# Reading a minibinder's interface with an HxlR-family regulator, one substitution at a time

The target is a DNA-binding transcriptional regulator of the HxlR family, from Verrucomicrobiota.

Target sequence: MKRAVGEKEGAKGASGRRSPCPVACSLDLMGDRWTLLVVRDLMMGAERFKEITASPEGIPTNILSDRLGRLLESGVVVQVAAADGSRHPAYRLTEKGRELIPVLGAMRDWGLKWEEGTRVMAGREG

Starting minibinder: SEERRREIATIRKVQKKYGENPNFQILMMFFPKDPTLYTKKERKYALILIKNFLRREREAEAARNQ

Backbone model:
């Protein structure tokens, strides 16, 4: 069980960052299968925890809670008072978070071009 | 079904009225242009998002009129 990659390459992990590469640093925050979908849902106008769980991908609630926490800590998301006075919090993208919109757009375009069976393209602008 | 038809009509009405609104364009970025192509789950989700969009637009308009 030789797992301690850190033994041989511990220098990479010593600072808590594997590298200063901005792509690598971004992936440390959003490099799982759920975090960018949460951002997508918020940019599309979902506001409440329950609304995010209603998306077609069906994110498990324990995962959503964890990912929202990371997004709050990183300044990508803020929590705001619900417009209807509900005790349930609402979430919004910050300016930092909205700068991920073009990133998601590029991912959408790439997926539509290269991954079979994807849609949004049902309207190939026809 | 009648519910499906009403939901599609609602989405089309909003698309017609707000199609050039930047916030609405972002909302619709991940949905097909033609709402008859949505699954039931996608249609229900789009309606949730549209409800929030319309409320935010109303609030923004009220704030500009203060």
């Amino acid at each position: 069980m030789k797992r301690a990659v850190g033994e041989k390459e511990g220098a990479k992990g010593a600072s808590g960052r594997r590298s200063p590469c901005p792509v690598a640093c971004s992936l440390d925050l959003m490099g799982d299968r759920w975090t960018l979908l949460v951002v997508r849902d918020l940019m599309m106008g979902a506001e409440r925890f329950k609304e995010i769980t209603a998306s077609p991908e069906g994110i498990p609630t324990n995962i959503l809670s964890d990912r929202l926490g990371r997004l709050l800590e990183s300044g990508v998301v803020v929590q705001v008072a619900a417009a209807d006075g509900s005790r349930h919090p609402a979430y919004r993208l910050t300016e930092k978070g909205r700068e991920l919109i073009p990133v998601l757009g590029a991912m959408r375009d790439w997926g539509l071009k290269w991954e079979e069976g994807t849609r949004v393209m049902a309207g190939r602008e026809g | 079904s009648e519910e499906r038809r009403r939901e599609i009509a609602t989405i089309r009405k909003v698309q017609k009225k707000y199609g050039e609104n930047p916030n609405f364009q972002i909302l619709m970025m991940f949905f097909p242009k033609d709402p008859t192509l949505y699954t039931k789950k996608e249609r229900k989700y789009a309606l949730i998002l549209i409800k929030n969009f319309l409320r935010r637009e109303r609030e923004a308009e009220a704030a500009r009129n203060q």

The structures and the effects on binding described here are all computed, best read as reasonable guesses from a structure prediction model and not as measurements.

## Ile26Leu/Lys33Pro

In the starting design, the first incumbent, binder Ile26 sits on helix 2 and packs against target Met43. Binder Lys33, in the loop that follows, has no steady partner on the target. If Ile26Leu/Lys33Pro is introduced, the predicted verdict for binding is improvement, and the variant becomes the incumbent. Leu26 now reaches target Ile101 as well as Met43, and Pro33 packs on target Met121, while binder Leu37 loses its packing on target Ala122. The added nonpolar contact probably helps, but the two substitutions can't be credited separately.

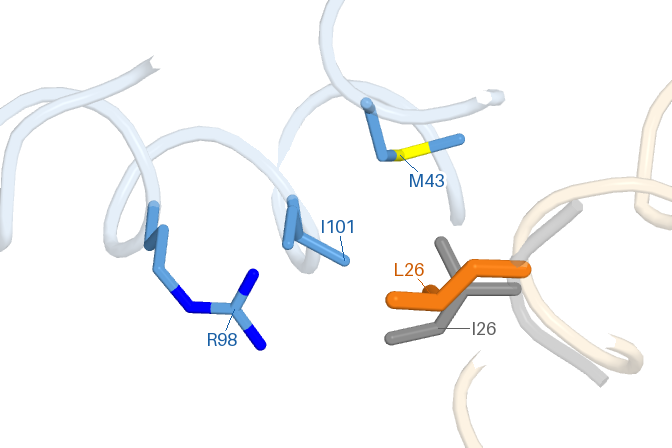
Close-up of Ile26Leu, with the old side chain in gray, the new one in orange and target residues Met43, Arg98 and Ile101 in blue. Dashes in these pictures mark polar contacts in a single prediction; the text follows the consensus of the predictions, so the two can differ.

## Leu37Met/Arg56Gln

Binder Leu37, in the loop before helix 3, makes only marginal contact with target Arg119. Binder Arg56, on helix 3, packs on target Glu47 and Arg92 and forms a salt bridge with Glu47, despite the like charge of Arg92 nearby. Scored as Leu37Met/Arg56Gln, the predicted verdict is neutral, and the incumbent stays. Gln56 keeps a hydrogen bond to target Glu47, and Met37 merely grazes target Ala122. Binder Met29 also loses its packing on target Met43. Perhaps a polar link to Glu47 makes up for much of the lost charge pairing.

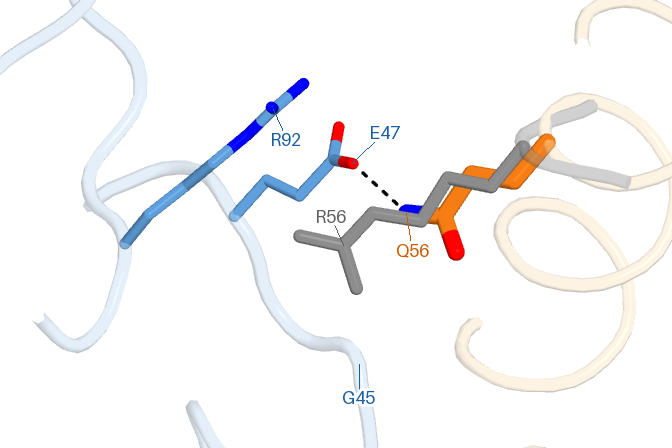
Close-up of Arg56Gln beside target residues Gly45, Glu47 and Arg92.

## Glu42Asp

Binder Glu42, on helix 3, packs on target Pro56 and forms a salt bridge with target Arg119. Scoring Glu42Asp suggests unchanged binding to the target, so the incumbent is kept. The shorter Asp42 loses the salt bridge and retains only a faint contact with Pro56. The inference is that the charge pair with Arg119 contributes little to the predicted affinity.

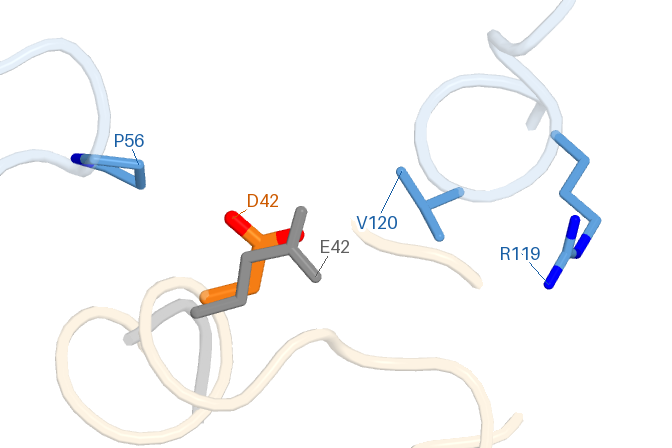
Close-up of Glu42Asp beside target residues Pro56, Arg119 and Val120.

## Tyr45Val

Binder Tyr45, on helix 3, hydrogen-bonds to target Asp41 and packs on Asp41, Ala54, Ser55 and Pro56. The Tyr45Val variant shows far poorer predicted binding, and the incumbent is unchanged. Val45 just grazes target Ala54. Elsewhere, binder Phe30 loses target Leu104 and binder Lys41 loses target Pro56, while binder Pro32 gains Ala122 and binder Asn52 gains packing on Glu47. Valine is probably too small to fill the space that tyrosine occupies.

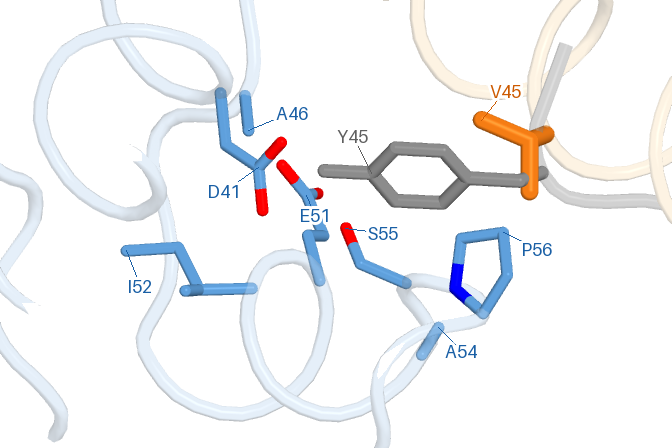
Close-up of Tyr45Val beside target residues Asp41, Ala46, Glu51, Ile52, Ala54, Ser55 and Pro56.

## Tyr45Phe

The same binder position now keeps its aromatic ring but gives up the hydroxyl, and with it any side-chain hydrogen bond to target Asp41. The predicted affinity of the Tyr45Phe variant, set against the incumbent, comes out ahead, and the variant takes over as incumbent. Phe45 still packs on target Asp41, Ala54, Ser55 and Pro56, and binder Asn52 gains packing on target Glu47. It seems that the ring matters here and the hydroxyl is dispensable.

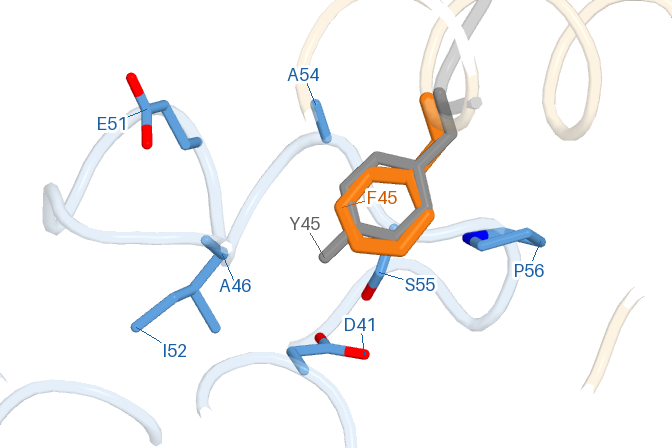
Close-up of Tyr45Phe beside target residues Asp41, Ala46, Glu51, Ile52, Ala54, Ser55 and Pro56.

## Leu27Ala/Pro32Glu

Binder Leu27, on helix 2, makes slight contact with target Met44. Binder Pro32, in the following loop, packs on target Arg119. The binder with Leu27Ala/Pro32Glu is predicted to be a weaker hit than the incumbent, which stays in place. Ala27 touches Met44 as lightly as leucine did, and Glu32 packs on target Val120 instead of Arg119. An acidic side chain against a nonpolar valine is a plausible mismatch, but the loss can't be assigned to either substitution.

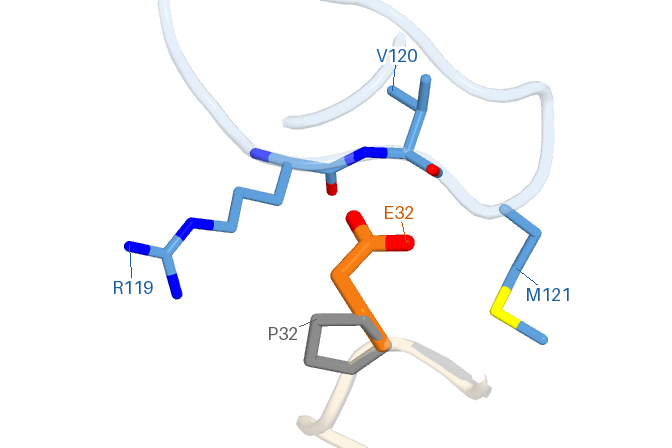
Close-up of Pro32Glu beside target residues Arg119, Val120 and Met121.

## Glu42Ser/Asn52Ser

Binder Glu42 has the Pro56 packing and Arg119 salt bridge already described. Binder Asn52, on helix 3, hydrogen-bonds through its side chain to the backbone of target Gly45 and also to target Glu51, and it packs on Glu47. If Glu42Ser/Asn52Ser is introduced, the predicted verdict for binding is impairment, and the incumbent stands. Ser52 keeps only the bond to the Gly45 backbone, and Ser42 only skims Pro56. Binder Arg55 picks up a salt bridge with target Glu51 but comes near the like charge of target Arg48. Serine is probably too short to replace asparagine's full set of contacts, though the variant doesn't isolate position 52.

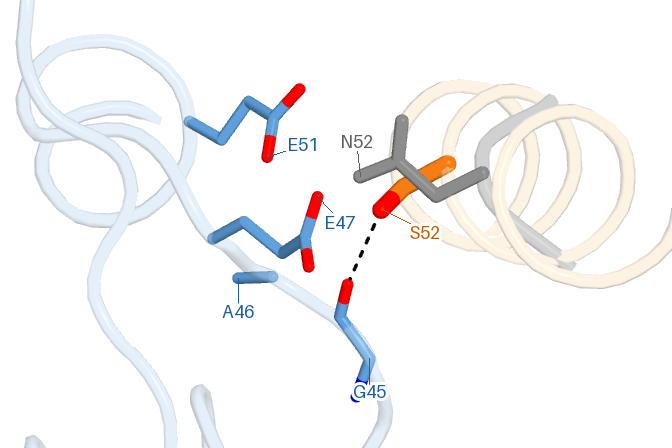
Close-up of Asn52Ser beside target residues Gly45, Ala46, Glu47 and Glu51.

## Arg56Met

Binder Arg56 is changed alone this time, with its packing and salt bridge to target Glu47 at stake. Scored as Arg56Met, the predicted verdict is a loss, and the incumbent remains. Met56 has little more than a passing contact with Glu47. Binder Met29 loses target Met43, and binder Pro33 loses target Met121. Methionine has a similar reach but no charge or hydrogen-bonding group to offer an acidic partner, which likely explains why it fares worse than glutamine did in its paired variant.

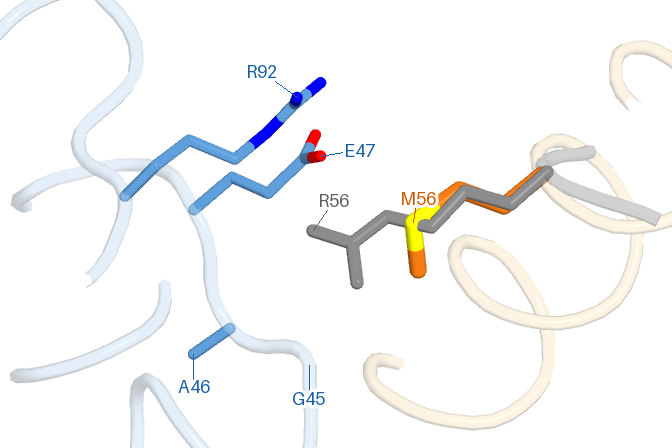
Close-up of Arg56Met beside target residues Gly45, Ala46, Glu47 and Arg92.

## Phe30Asp

Binder Phe30, in the loop after helix 2, packs on five target residues: Arg40, Met43, Met44, Leu104 and Arg108. Scoring Phe30Asp suggests far poorer binding to the target, and the incumbent holds. Asp30 forms a salt bridge with target Arg108 but gives up the packing. One charge pair apparently can't pay for losing a large aromatic side chain from a largely nonpolar patch.

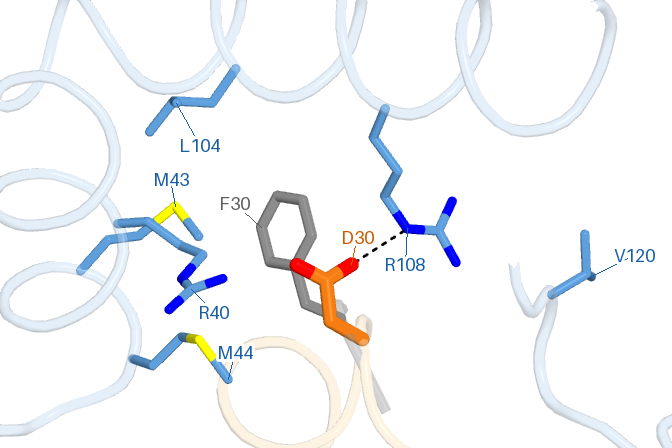
Close-up of Phe30Asp beside target residues Arg40, Met43, Met44, Leu104, Arg108 and Val120.

## Gly19Pro/Glu42Gln

Binder Gly19 lies in a loop with no steady target contact. Binder Glu42 still packs on target Pro56 and pairs with target Arg119. The Gly19Pro/Glu42Gln variant shows better predicted binding and becomes the incumbent. Pro19 also stays clear of the target, while Gln42 keeps the Pro56 packing without the salt bridge. Binder Pro33 loses its contact with target Met121. These contacts don't explain the gain, and its source could be either substitution, but the result agrees with Glu42Asp in suggesting that the salt bridge is expendable.

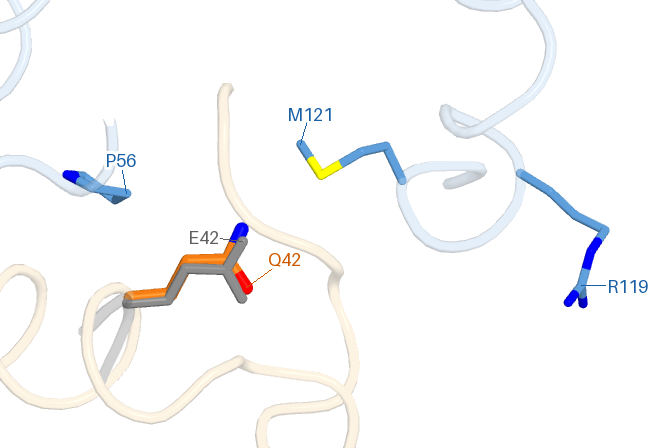
Close-up of Glu42Gln beside target residues Pro56, Arg119 and Met121.

## Phe45Leu

Binder Phe45 packs on target Asp41, Ala54, Ser55 and Pro56, and leucine keeps the nonpolar character without the ring. The predicted affinity of the Phe45Leu variant, set against the incumbent, comes out far behind, so Phe45 is retained. Leu45 packs on Ser55 alone, and binder Gln42 loses target Pro56. Being nonpolar is evidently not enough; the site appears to need the breadth of an aromatic ring.

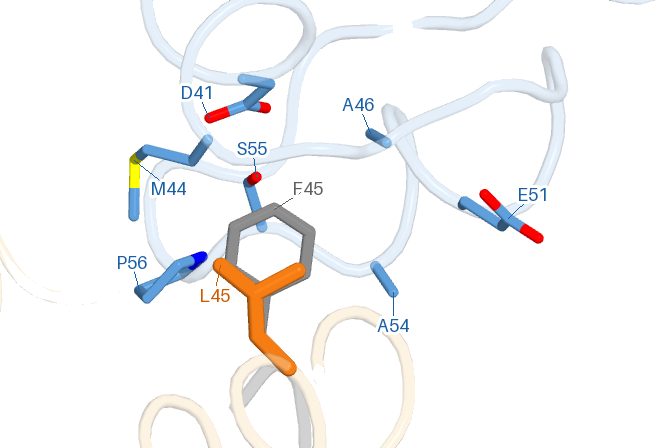
Close-up of Phe45Leu beside target residues Asp41, Met44, Ala46, Glu51, Ala54, Ser55 and Pro56.

## Leu26Ile/Arg55Ile

Binder Leu26 packs on target Met43 and Ile101. Binder Arg55, on helix 3, forms a salt bridge with target Glu47 and packs on Ala83, with the like charge of target Arg92 close by. The binder with Leu26Ile/Arg55Ile is predicted to be a weaker hit than the incumbent, which is kept. Ile26 holds Met43 but loses Ile101, Ile55 finds no steady partner, and binder Asn52 loses its packing on target Glu47. Removing a positive charge that faces Glu47 probably hurts, though the share due to each substitution is unknown.

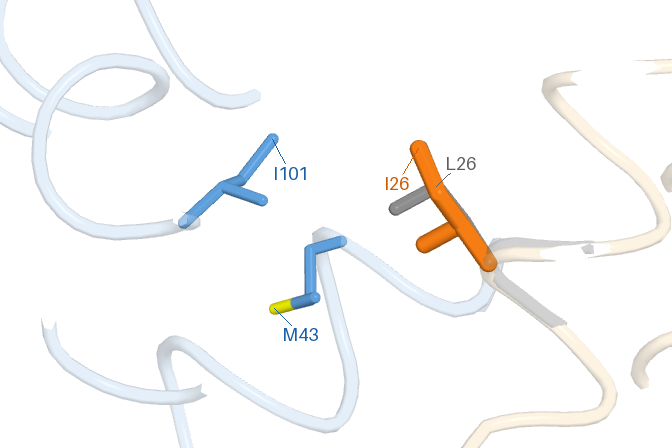
Close-up of Leu26Ile beside target residues Met43 and Ile101.

## Pro33Phe/Asn52Phe

Binder Pro33 now packs on target Gly123, and binder Asn52 has its hydrogen bonds to Glu51 and the Gly45 backbone, plus packing on Glu47. If Pro33Phe/Asn52Phe is introduced, the predicted verdict for binding is severe impairment, and the incumbent stays. The model can't place either phenylalanine with confidence. At position 52, a bulky nonpolar ring can't replace the amide's hydrogen bonds, but the variant leaves the blame shared.

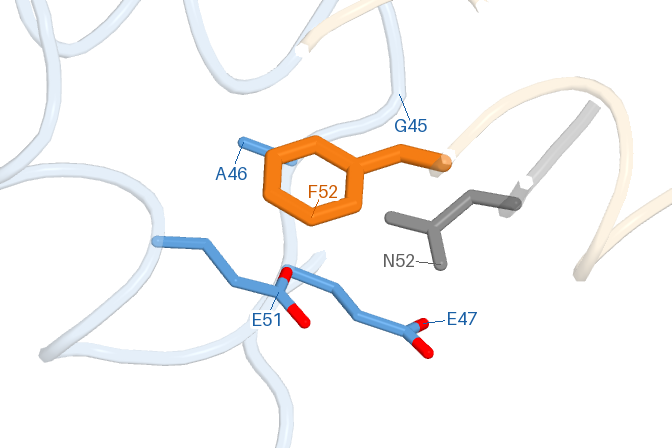
Close-up of Asn52Phe beside target residues Gly45, Ala46, Glu47 and Glu51.

## Leu27Gly

Binder Leu27 has only its slight contact with target Met44, and glycine removes the side chain altogether. Scored as Leu27Gly, the predicted verdict is a loss, and the incumbent is unchanged. Gly27 still lightly touches Met44, and binder Phe45 even gains packing on target Ala46. The contacts therefore don't account for the result.

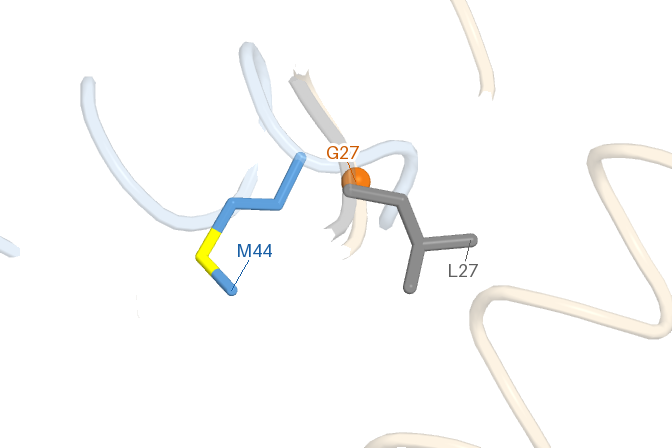
Close-up of Leu27Gly beside target residue Met44.

## Lys41Glu/Phe45Lys

Binder Lys41, on helix 3, packs on target Pro56, and binder Phe45 packs on Asp41, Ala54, Ser55 and Pro56. Scoring Lys41Glu/Phe45Lys suggests far poorer binding to the target, and the incumbent remains. Glu41 has no steady contact. Lys45 gains a salt bridge with target Asp41 and a hydrogen bond to Ser55, yet it packs only on Ser55 and sits near the like charge of target Arg40. Binder Gln42 also loses Pro56. Polar bonds probably don't compensate for the missing ring, although the change at 41 may contribute.

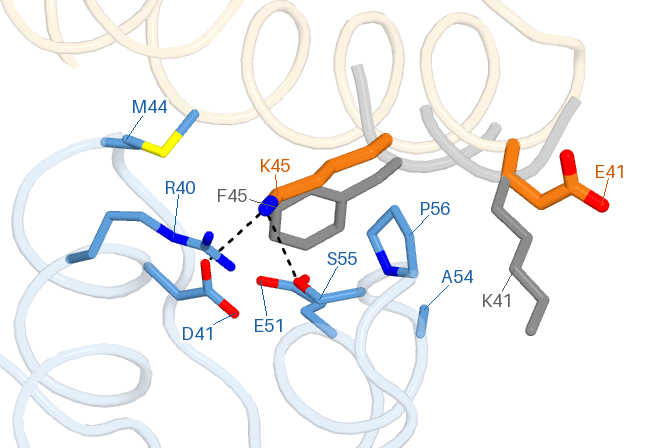
Close-up of Phe45Lys and Lys41Glu beside target residues Arg40, Asp41, Met44, Glu51, Ala54, Ser55 and Pro56.

## Lys41Trp

Here binder Lys41, with its packing on target Pro56, is exchanged alone for a large aromatic residue. The Lys41Trp variant shows far poorer predicted binding, and Lys41 stays in the incumbent. Trp41 still packs on Pro56, so the listed contacts don't explain the drop. Its bulk or the lost positive charge may be at fault.

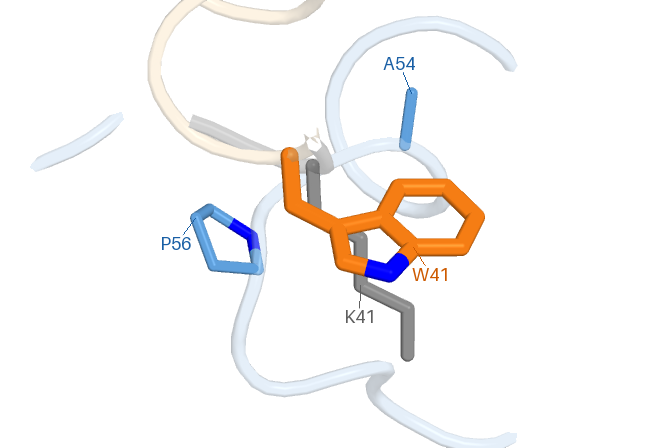
Close-up of Lys41Trp beside target residues Ala54 and Pro56.

## Leu27Lys/Glu59Leu

Binder Leu27 brushes target Met44, and binder Glu59, near the end of helix 3, brushes target Ala83. The predicted affinity of the Leu27Lys/Glu59Leu variant, set against the incumbent, comes out far behind, and the incumbent is kept. Lys27 packs more firmly on Met44, binder Phe45 gains target Ala46, and Leu59 has no steady contact. A charged side chain suits a nonpolar methionine poorly, which may be part of the reason.

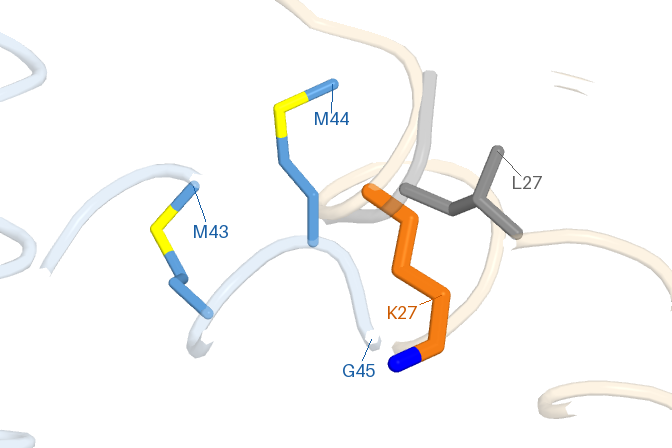
Close-up of Leu27Lys beside target residues Met43, Met44 and Gly45.

## Leu26Tyr/Leu27Ile

Binder Leu26 packs on target Met43 and Ile101, next to Leu27 with its light touch on Met44. The binder with Leu26Tyr/Leu27Ile is predicted to be a weaker hit than the incumbent, which stays. Tyr26 keeps both partners and Ile27 packs more fully on Met44, so the contacts offer no explanation.

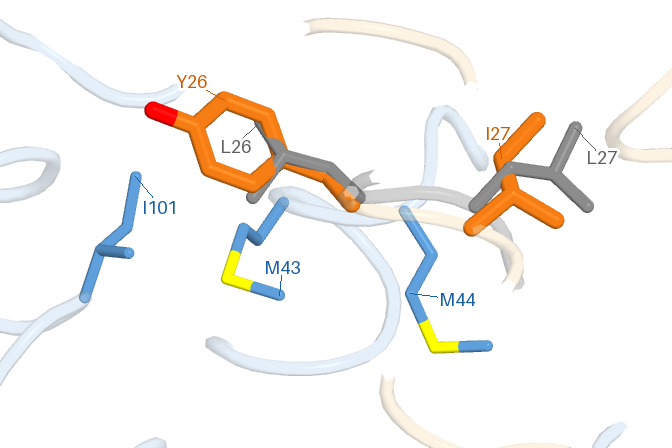
Close-up of Leu26Tyr and Leu27Ile beside target residues Met43, Met44 and Ile101.

## Asn52Phe/Glu59Gln

Binder Asn52 again stands to lose its bonds to target Glu51 and the Gly45 backbone, while binder Glu59 has its marginal contact with target Ala83. If Asn52Phe/Glu59Gln is introduced, the predicted verdict for binding is severe impairment, and the incumbent is retained. Neither new side chain settles into a confident position. Asn52Phe is common to two variants with large predicted losses, which makes it the likelier culprit without proving it.

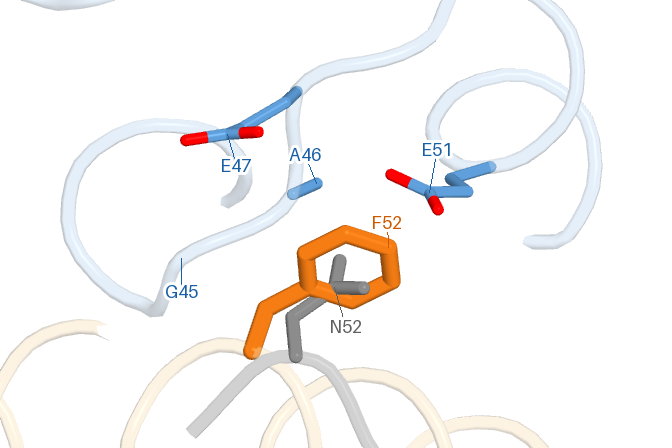
Close-up of Asn52Phe beside target residues Gly45, Ala46, Glu47 and Glu51.

## The final design

The overall best is the Gly19Pro/Glu42Gln variant, which also carries Ile26Leu, Lys33Pro and Tyr45Phe. Its predicted binding is far better than that of the starting design, and its interface is modelled with confidence.

Final minibinder: SEERRREIATIRKVQKKYPENPNFQLLMMFFPPDPTLYTKKQRKFALILIKNFLRREREAEAARNQ

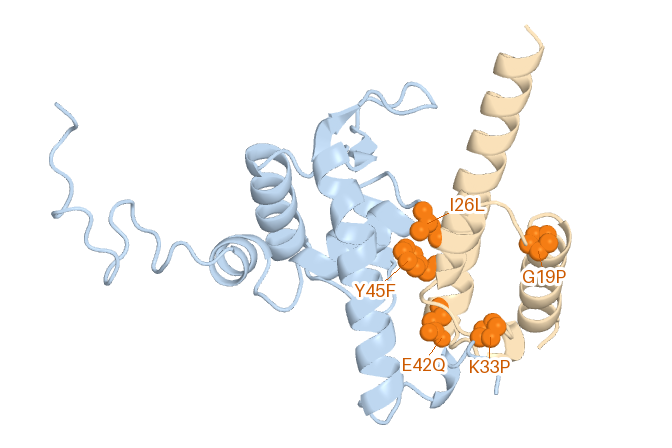
The whole final complex, with the target in pale blue, the binder in pale orange and the side chains that differ from the start as orange spheres.

## What this target wants from a binder

The predictions favor an aromatic residue at binder position 45, against target Asp41, Ala54, Ser55 and Pro56. Phenylalanine does better than tyrosine, while valine and leucine alone, and lysine in a pair, all fall far behind. They also favor keeping Phe30 over the target's Met43, Met44 and Leu104, where aspartate is a poor trade even with a salt bridge.

Around target Glu47, the binder does best with polar or positive side chains. Arg56 is preferred to methionine, and glutamine seems tolerable. Arg55 and Asn52 look worth keeping, though their substitutions were only tried in company. Bulky phenylalanine at 52 is best avoided.

Leucine is the favored choice at 26, with some doubt because every change there was paired. Leu27 and Lys41 are also best left alone, for reasons the contacts don't reveal. The salt bridge from position 42 to target Arg119 appears dispensable, and glutamine serves well there. Overall, the predictions favor broad nonpolar packing on the methionine patch and beside Pro56, with hydrogen bonds and positive charge reserved for the acidic edge at Glu47 and Glu51.